How a nanobody meets a Campylobacter DUF2442 domain, variant by variant

The surface this binder covers is part greasy, part acidic. The target is a DUF2442 domain-containing protein from Campylobacter, and the binder is a nanobody, a single antibody domain that reaches its target mostly through three loops, CDR1, CDR2 and CDR3. Every structure and every ranking described here is a computer prediction; no laboratory measurement of binding supports any of them, and whether any of these designs really binds is unknown.

Target sequence: MFCKITSVKALENYTLLIGFDDGKKFIYDILSLCEKFEVFRDLKTIKGLFKQVKIEPKGYALSWNSSIDISADEIYFGDTTKFVGG

Starting binder sequence: QVQLQESGGGLVQAGGSLRLSCAASGNTFIIGVMGWYRQAPGKEREFVAGIRRSNTRLADSVKGRFTISRDNAKNTVYLQMNSLKPEDTAVYYCAASVSLRSFGYWGQGTQVTVSS

Predicted starting complex, target first:
Amino acid sequence: MFCKITSVKALENYTLLIGFDDGKKFIYDILSLCEKFEVFRDLKTIKGLFKQVKIEPKGYALSWNSSIDISADEIYFGDTTKFVGG
Amino acid sequence: QVQLQESGGGLVQAGGSLRLSCAASGNTFIIGVMGWYRQAPGKEREFVAGIRRSNTRLADSVKGRFTISRDNAKNTVYLQMNSLKPEDTAVYYCAASVSLRSFGYWGQGTQVTVSS
């Protein structure tokens, strides 16, 4: 509800490159979520699912399917999020 | 099941300062990010500031003038507004997101009026 994603790219090793509406870009490691929350574990165990990430229509979340999503706010303010530019 | 209560709004002269508070109550365990939006008459609601732990974000229009902070023991966030300008006049809304989710809760708003 506070941050809007404008770009996403799936990288190697369950890592995302994410751009925001303030021009900043971050690297986000999904593995910590997979260990903490069972619902995210499918991203590791279902072949091809991780790369199907999409920006939801208003940009306030990412989703992989109807059951797996994460807010832009969690990414922007996340402890494992690394600033890389912008 | 989260309630947000703003306080600290009012009338202030240009160049002055105000401090807004937002106290969260209820099931505060589910809160992720807390922050502030504002809405001036005839304008859309706009982002002002957000905080989670020590990580903060400020809108470009308020950088250097506003700061956001949190008292974890009180589940309260503060917006310190310095060097206020007439264009800062708006209703200020506290907002809190649900952890991992893009939705959350809104306060009822507090009026800030900056006179020249």

Residue numbers simply count along each chain as shown, not by an antibody scheme.

On the target, the exposed start of the chain, M1 and F2, forms one greasy patch, and F77 forms another. F37 lies near a third contact area, beside E74 and S71. Acidic residues are scattered among them: D21, D22, D69, E74 and D79.

The starting binder is modelled to match this pattern. Its V33 in CDR1 and its framework residues Y37 and F47 pack against target F2, with V33 also touching F77. In CDR2, binder R52 pairs with target E74, R53 with D79, and R57 with D21 and D22. In CDR3, binder A95 and S97 sit on the target's first residues, L100 packs on F37 and E74 while its backbone bonds to S71, R101 pairs with D69, and S102 touches Y60 and shares a backbone hydrogen bond with M1. This is the first parent, the design against which each variant is compared until another replaces it.

The first variant combines G35V in CDR1, G50L in CDR2 and S102H in CDR3. The predicted consequence of G35V, G50L and S102H together is much weaker binding, so the parent stays. Before the edits, G35 and G50 make only marginal contact with target F2 and F77, while S102 holds M1 and Y60. Afterwards the model can't place the binder with confidence, so no new contacts can be read. Three larger side chains arriving at once may crowd the interface, but the variant can't say which matters most.

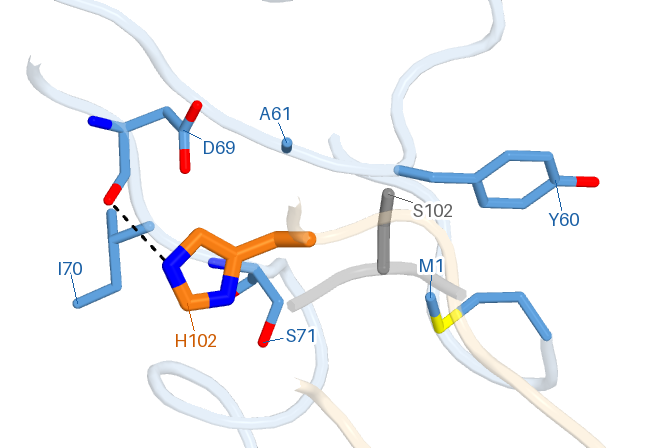
Close-up of S102H near target M1, Y60 and S71, with the old side chain in gray, the new one in orange and the target's residues in blue. Each close-up shows one of several predicted models, with close polar atoms joined by dashes; the discussion ignores those that don't recur across predictions.

The next variant pairs N55W in CDR2 with R101Y in CDR3. With N55W and R101Y introduced, the predicted affinity of the binder for the target falls a long way, and the parent is kept. N55 had a side-chain hydrogen bond to the backbone of target F77; W55 packs on F77 instead. R101 had a salt bridge with target D69; Y101 only grazes S71. Tyrosine carries no positive charge to answer D69, which is a likely part of the loss, though the two edits aren't separated.

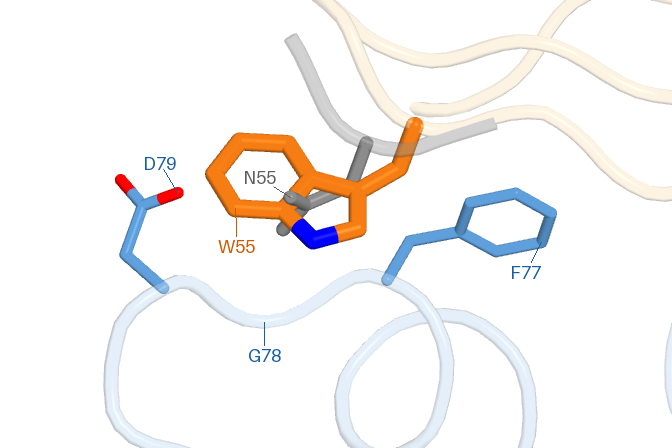
Close-up of N55W near target F77, G78 and D79.

Then come V33W in CDR1, N55L in CDR2 and L100R in CDR3. If I had to sum up V33W, N55L and L100R in a word, it'd be worse, and by a large predicted margin; the parent is unchanged. In the parent, V33 packs on target F2 and F77, N55 bonds to the backbone of F77, and L100 rests on F37 and E74. The variant has no reliable modelled position, so the fate of those contacts is unknown. One plausible strain is L100R, which puts a charged side chain where a greasy one met F37.

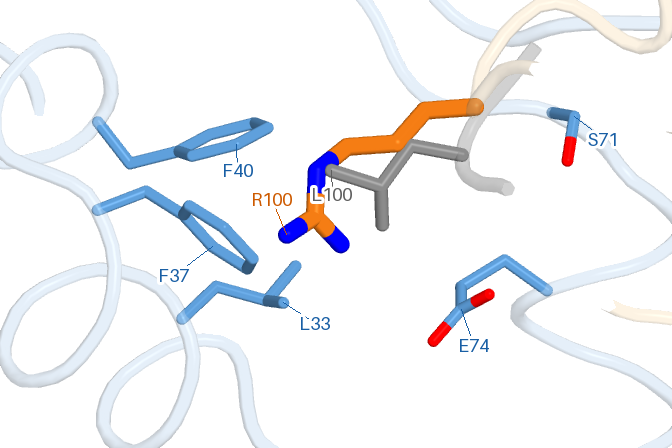
Close-up of L100R, laid onto the earlier design's pose, near target F37, S71 and E74.

The next set is G50K and R57E in CDR2 with S102L in CDR3. G50K, R57E and S102L are predicted to leave a far weaker binder, and the parent carries on. R57 is a busy residue: it pairs with target D21 and D22, bonds to the backbone of F2, and packs on D22, Y76 and F77. Glutamate reverses its charge and would be expected to repel those two aspartates. That is an inference from charge alone, because the model gives no trustworthy placement and the other two edits may contribute.

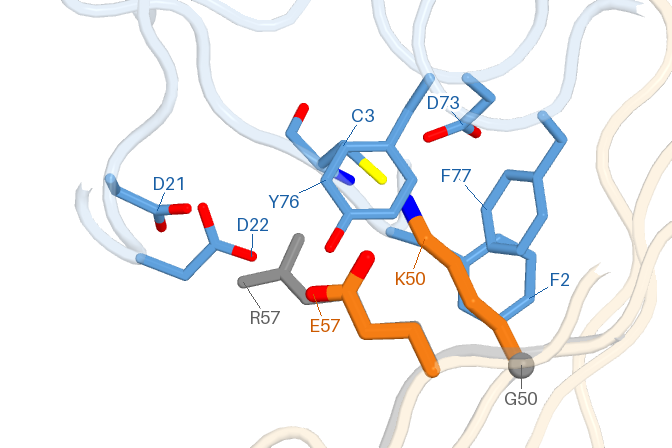
Close-up of R57E and G50K, laid onto the earlier design's pose, near target F2, D21, D22 and F77.

A milder change at the same position, R57K, comes with A95S and L100W in CDR3. Here's my read on R57K, A95S and L100W: probably a loss in affinity, plain rather than drastic, and the parent is retained. K57 keeps the positive charge and the salt bridge with target D21, but loses the one with D22, the bond to F2's backbone and the packing on F77. S95 still sits on F2. W100 spreads over L33, F37, I70 and E74, yet the hydrogen bonds from this position to S71 disappear, as do the N55 bond to F77 and the S102 bond to M1. Broader greasy contact apparently doesn't make up for the lost polar ones, though the blame can't be divided.

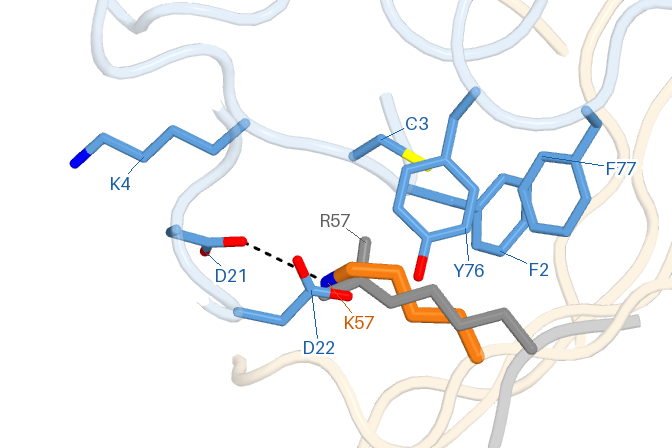
Close-up of R57K near target F2, D21, D22, Y76 and F77.

S97L, in CDR3, is tested alone. Under the S97L variant, interaction with the target is predicted to be strongly disfavoured, so the parent remains. S97 is a small residue resting on target M1 and F2. Leucine might look suited to such greasy neighbours, but the model finds no dependable arrangement for it. The likeliest reason is size: the serine already sits against both residues, leaving little room for more.

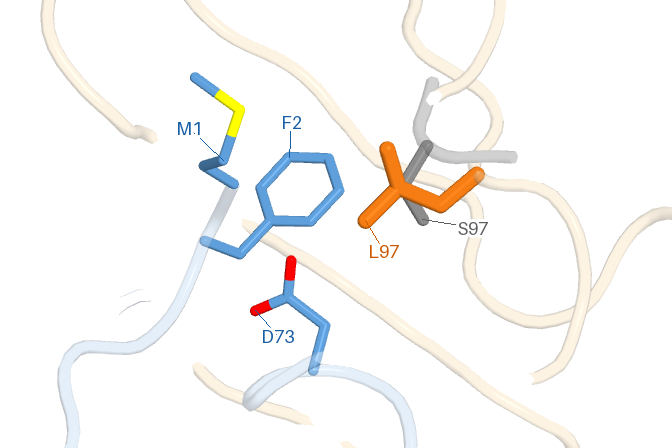
Close-up of S97L near target M1, F2 and D73.

R57P is also a single edit, in CDR2. The predicted consequence of R57P is greatly weakened binding, and the parent stays in place. Proline can't supply the positive charge that R57 offers target D21 and D22, nor its side-chain hydrogen bond to F2's backbone. The binder's placement is uncertain in the model, but with nothing else altered, the drop belongs to this position.

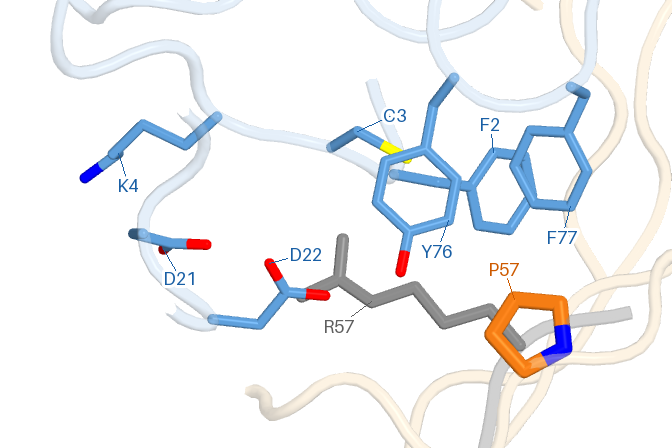
Close-up of R57P near target F2, D21, D22, Y76 and F77.

V33Y changes CDR1 alone. With V33Y introduced, the predicted affinity of the binder for the target drops sharply, and the parent is kept. V33 is a compact greasy residue touching target F2 and F77. Tyrosine is aromatic, like both of them, but considerably bulkier, and it probably doesn't fit the space valine fills. The model settles on no clear pose, so that remains an inference.

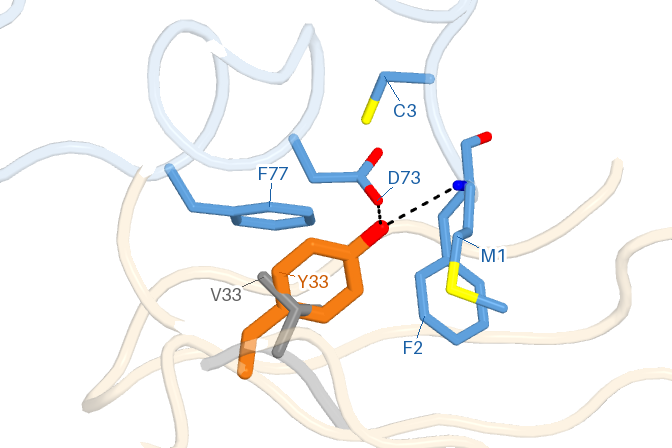
Close-up of V33Y near target F2, D73 and F77.

S99R is a lone edit in CDR3, at a residue with no steady contact with the target. If I had to sum up S99R in a word, it'd be better, as a prediction, and this variant becomes the new parent. R99 forms a salt bridge with target E74, and the backbone of neighbouring L100 gains a hydrogen bond to E74 too. There is a cost, since R99 also lies near K36, which carries the same charge. The attraction to E74 seems to outweigh it.

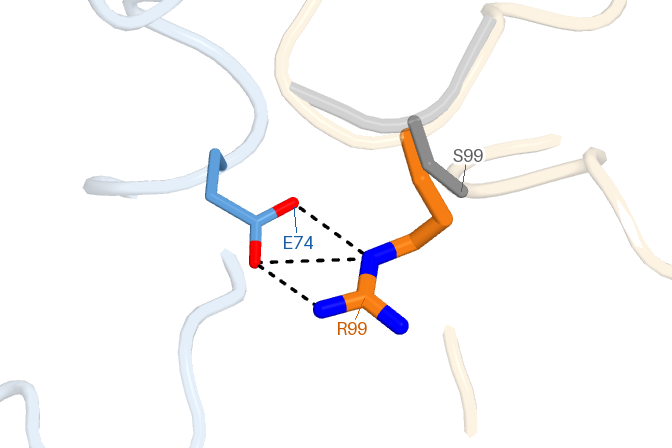
Close-up of S99R near target E74.

From this parent, with R99 in place, the next variant takes G50V in CDR2 and L100P and G104S in CDR3. G50V, L100P and G104S are predicted to leave a much weaker binder, and the parent holds. Several contacts improve on paper: V50 packs on target F2 and F77, P100 on F37, F40 and E74, and S104 on M1. Against that, P100 loses the backbone hydrogen bonds to the S71 side chain and to E74, keeping only the backbone pairing with S71, and R57 loses its bond to F2 and its packing on F77. The contacts don't fully explain so large a drop.

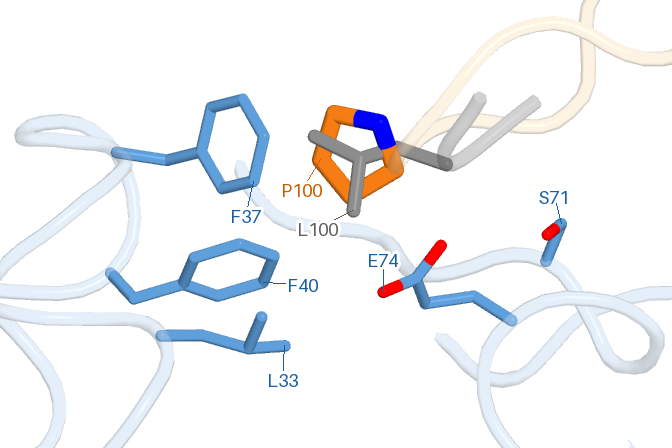
Close-up of L100P near target F37, F40, S71 and E74.

Two CDR2 edits follow, R53N and N55R. Here's my read on R53N and N55R: probably a gain in affinity, and the pair is carried into the new parent. N53 trades the salt bridge with target D79 for a hydrogen bond to it. R55 does much more than N55, which was making only slight contact in this parent: it packs on F77 and T81 and bonds to the backbone of G78 and T81. A longer side chain with several polar groups can plausibly reach more partners here. The edits were made together, so the gain belongs to the pair.

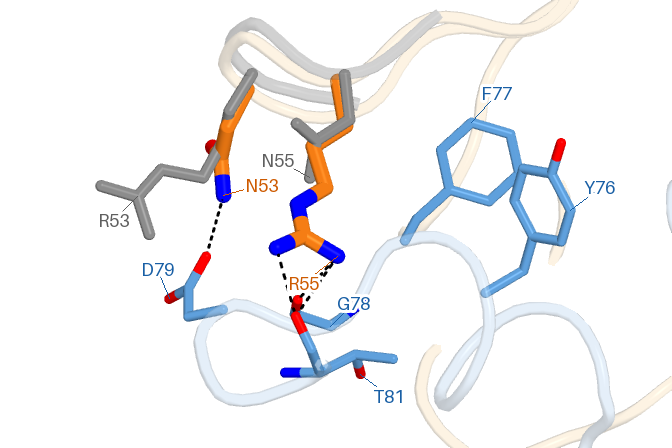
Close-up of N55R and R53N near target F77, G78, D79 and T81.

G104R is a single edit near the end of CDR3. Under the G104R variant, interaction with the target is predicted to be strongly disfavoured, and the parent is unchanged. R104 does gain contacts, packing on target M1 and bonding to its backbone. But S102 loses its own backbone bond with M1 and its packing on Y60, and S97 comes away from M1. A large side chain in place of glycine may be displacing its neighbours, so its new contacts come at their expense.

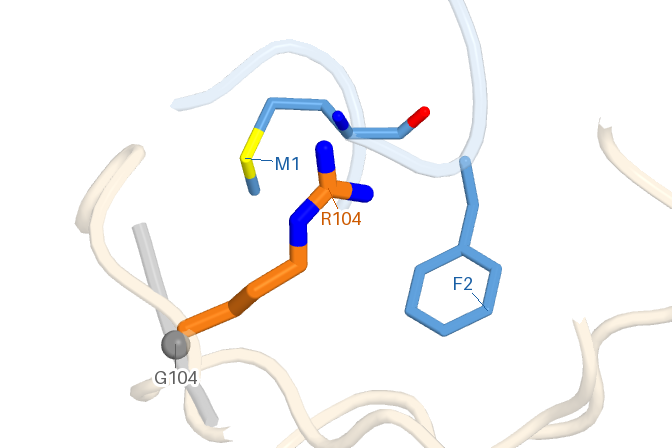
Close-up of G104R near target M1 and F2.

R57M in CDR2 is joined by A95M and G104D in CDR3. The predicted consequence of R57M, A95M and G104D is severely weakened binding, so the parent stands. Methionine is long, like arginine, but uncharged, so it can't pair with target D21 and D22. A95 had rested on F2 and G104 had only brushed M1. No believable pose emerges to show what replaces these contacts, and the three effects can't be told apart.

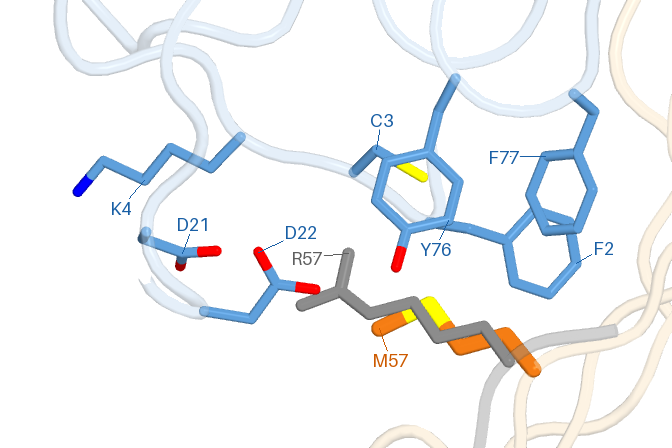
Close-up of R57M near target F2, D21, D22, Y76 and F77.

L100G strips a CDR3 side chain down to almost nothing. With L100G introduced, the predicted affinity of the binder for the target falls, a plain loss, and the parent is retained. L100's packing on target F37 and E74 goes, along with its backbone hydrogen bonds to S71 and E74. R99 also loses its salt bridge with E74, and R101 a backbone bond to S71. Glycine offers no greasy surface for F37, and the loop's neighbouring contacts appear to depend on this residue as well.

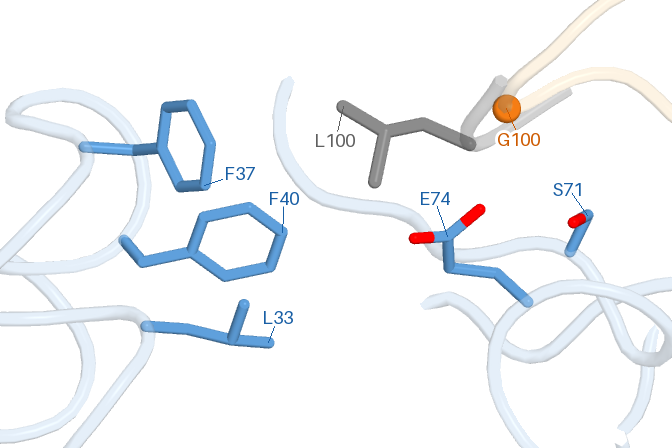
Close-up of L100G near target F37, F40, S71 and E74.

F103Y makes a small change in CDR3, adding a hydroxyl group to an aromatic ring. If I had to sum up F103Y in a word, it'd be neutral, as far as the prediction goes, and the parent is kept without it. Both F103 and Y103 come only marginally near target M1, so there is little contact to win or lose.

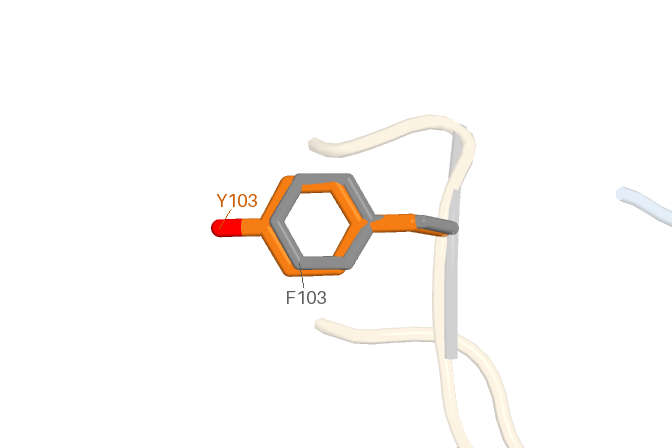
Close-up of F103Y, where no target residue lies close enough to be drawn.

The same F103Y then appears with L100I and S102I, all in CDR3. L100I, S102I and F103Y are predicted to leave a stronger binder, and all three pass into the new parent. I100 keeps L100's packing on target F37 and E74 and its hydrogen bonds, and adds contact with F40. I102 gives up the backbone bond with M1 but packs on both Y60 and S71. R99 now packs on F37 and E74, although it again sits close to K36, and R55 loses its bond to G78. Extra greasy contact is the likely benefit. F103Y made no real difference alone, which points towards the two isoleucines without dividing the gain between them.

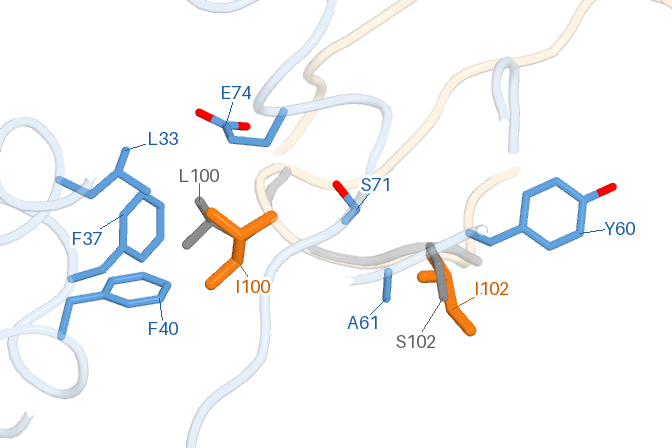
Close-up of L100I and S102I near target F37, F40, Y60, S71 and E74.

I100G revisits that position by itself. Here's my read on I100G: probably a large loss in affinity, so the parent remains. Glycine keeps a backbone hydrogen bond to target E74 but loses the bonds to S71 and all the packing on F37, F40 and E74. R99 stops packing on F37 and E74 too. V33 gains contact with D73 and R55 regains its bond to G78, but these seem too little to compensate for the missing side chain.

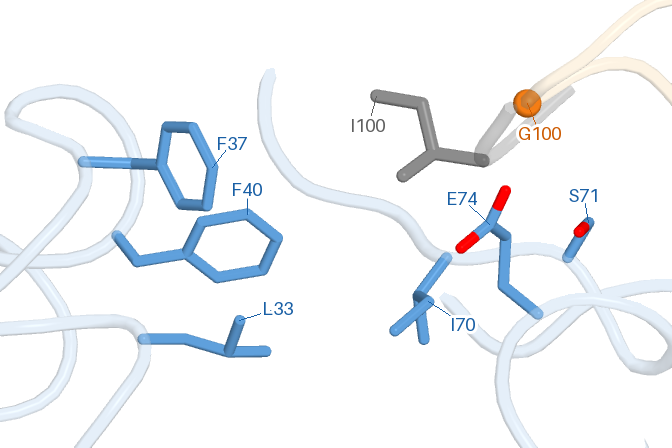
Close-up of I100G near target F37, F40, S71 and E74.

The overall best is therefore the parent that I100G failed to displace. It carries S99R, R53N, N55R, L100I, S102I and F103Y, and is predicted to bind far better than the starting design.

Final binder sequence: QVQLQESGGGLVQAGGSLRLSCAASGNTFIIGVMGWYRQAPGKEREFVAGIRNSRTRLADSVKGRFTISRDNAKNTVYLQMNSLKPEDTAVYYCAASVRIRIYGYWGQGTQVTVSS

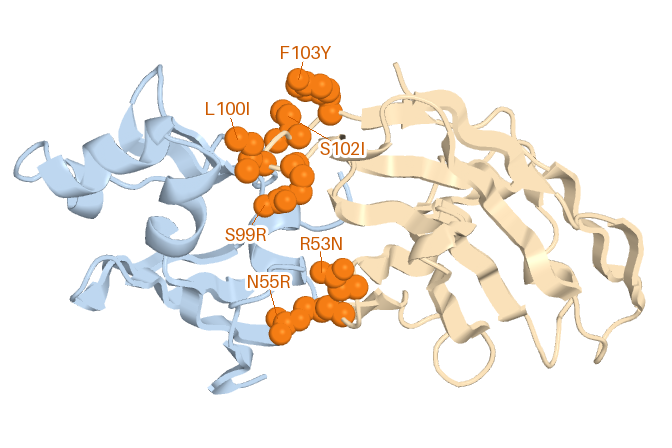
The whole final complex, with the target in pale blue, the binder in pale orange and the side chains that differ from the start shown as orange spheres.

What the predictions favor is a binder that answers each part of this surface in kind. Position 57 wants arginine: proline alone was heavily penalised, and lysine, glutamate and methionine all appeared in losing combinations. Its charge meets target D21 and D22 while the rest of the side chain reaches F2, Y76 and F77. Arginine at 99 suits E74, the clearest single gain. Arginine at 55, tested only alongside N53, suits the stretch from Y76 to T81, where tryptophan and leucine came in losing sets. R101 facing D69 looks worth keeping, though its one replacement was not tested alone.

Position 100 wants a medium-sized greasy side chain against F37, F40 and E74, with its backbone bonded to S71. Glycine failed there alone in two different parents, while arginine, tryptophan and proline failed in company. Isoleucine at 102 looks good beside isoleucine at 100, whereas histidine and leucine at 102 were part of losing sets.

Around target M1 and F2, the advice is to stay compact. Valine at 33 and serine at 97 each lost badly to a larger residue, and arginine at 104 cost more than its new contacts returned. Glycine at 50 is probably best left alone too, although every change there came with others. Above all, a new contact is worth counting only after checking what its neighbours give up for it.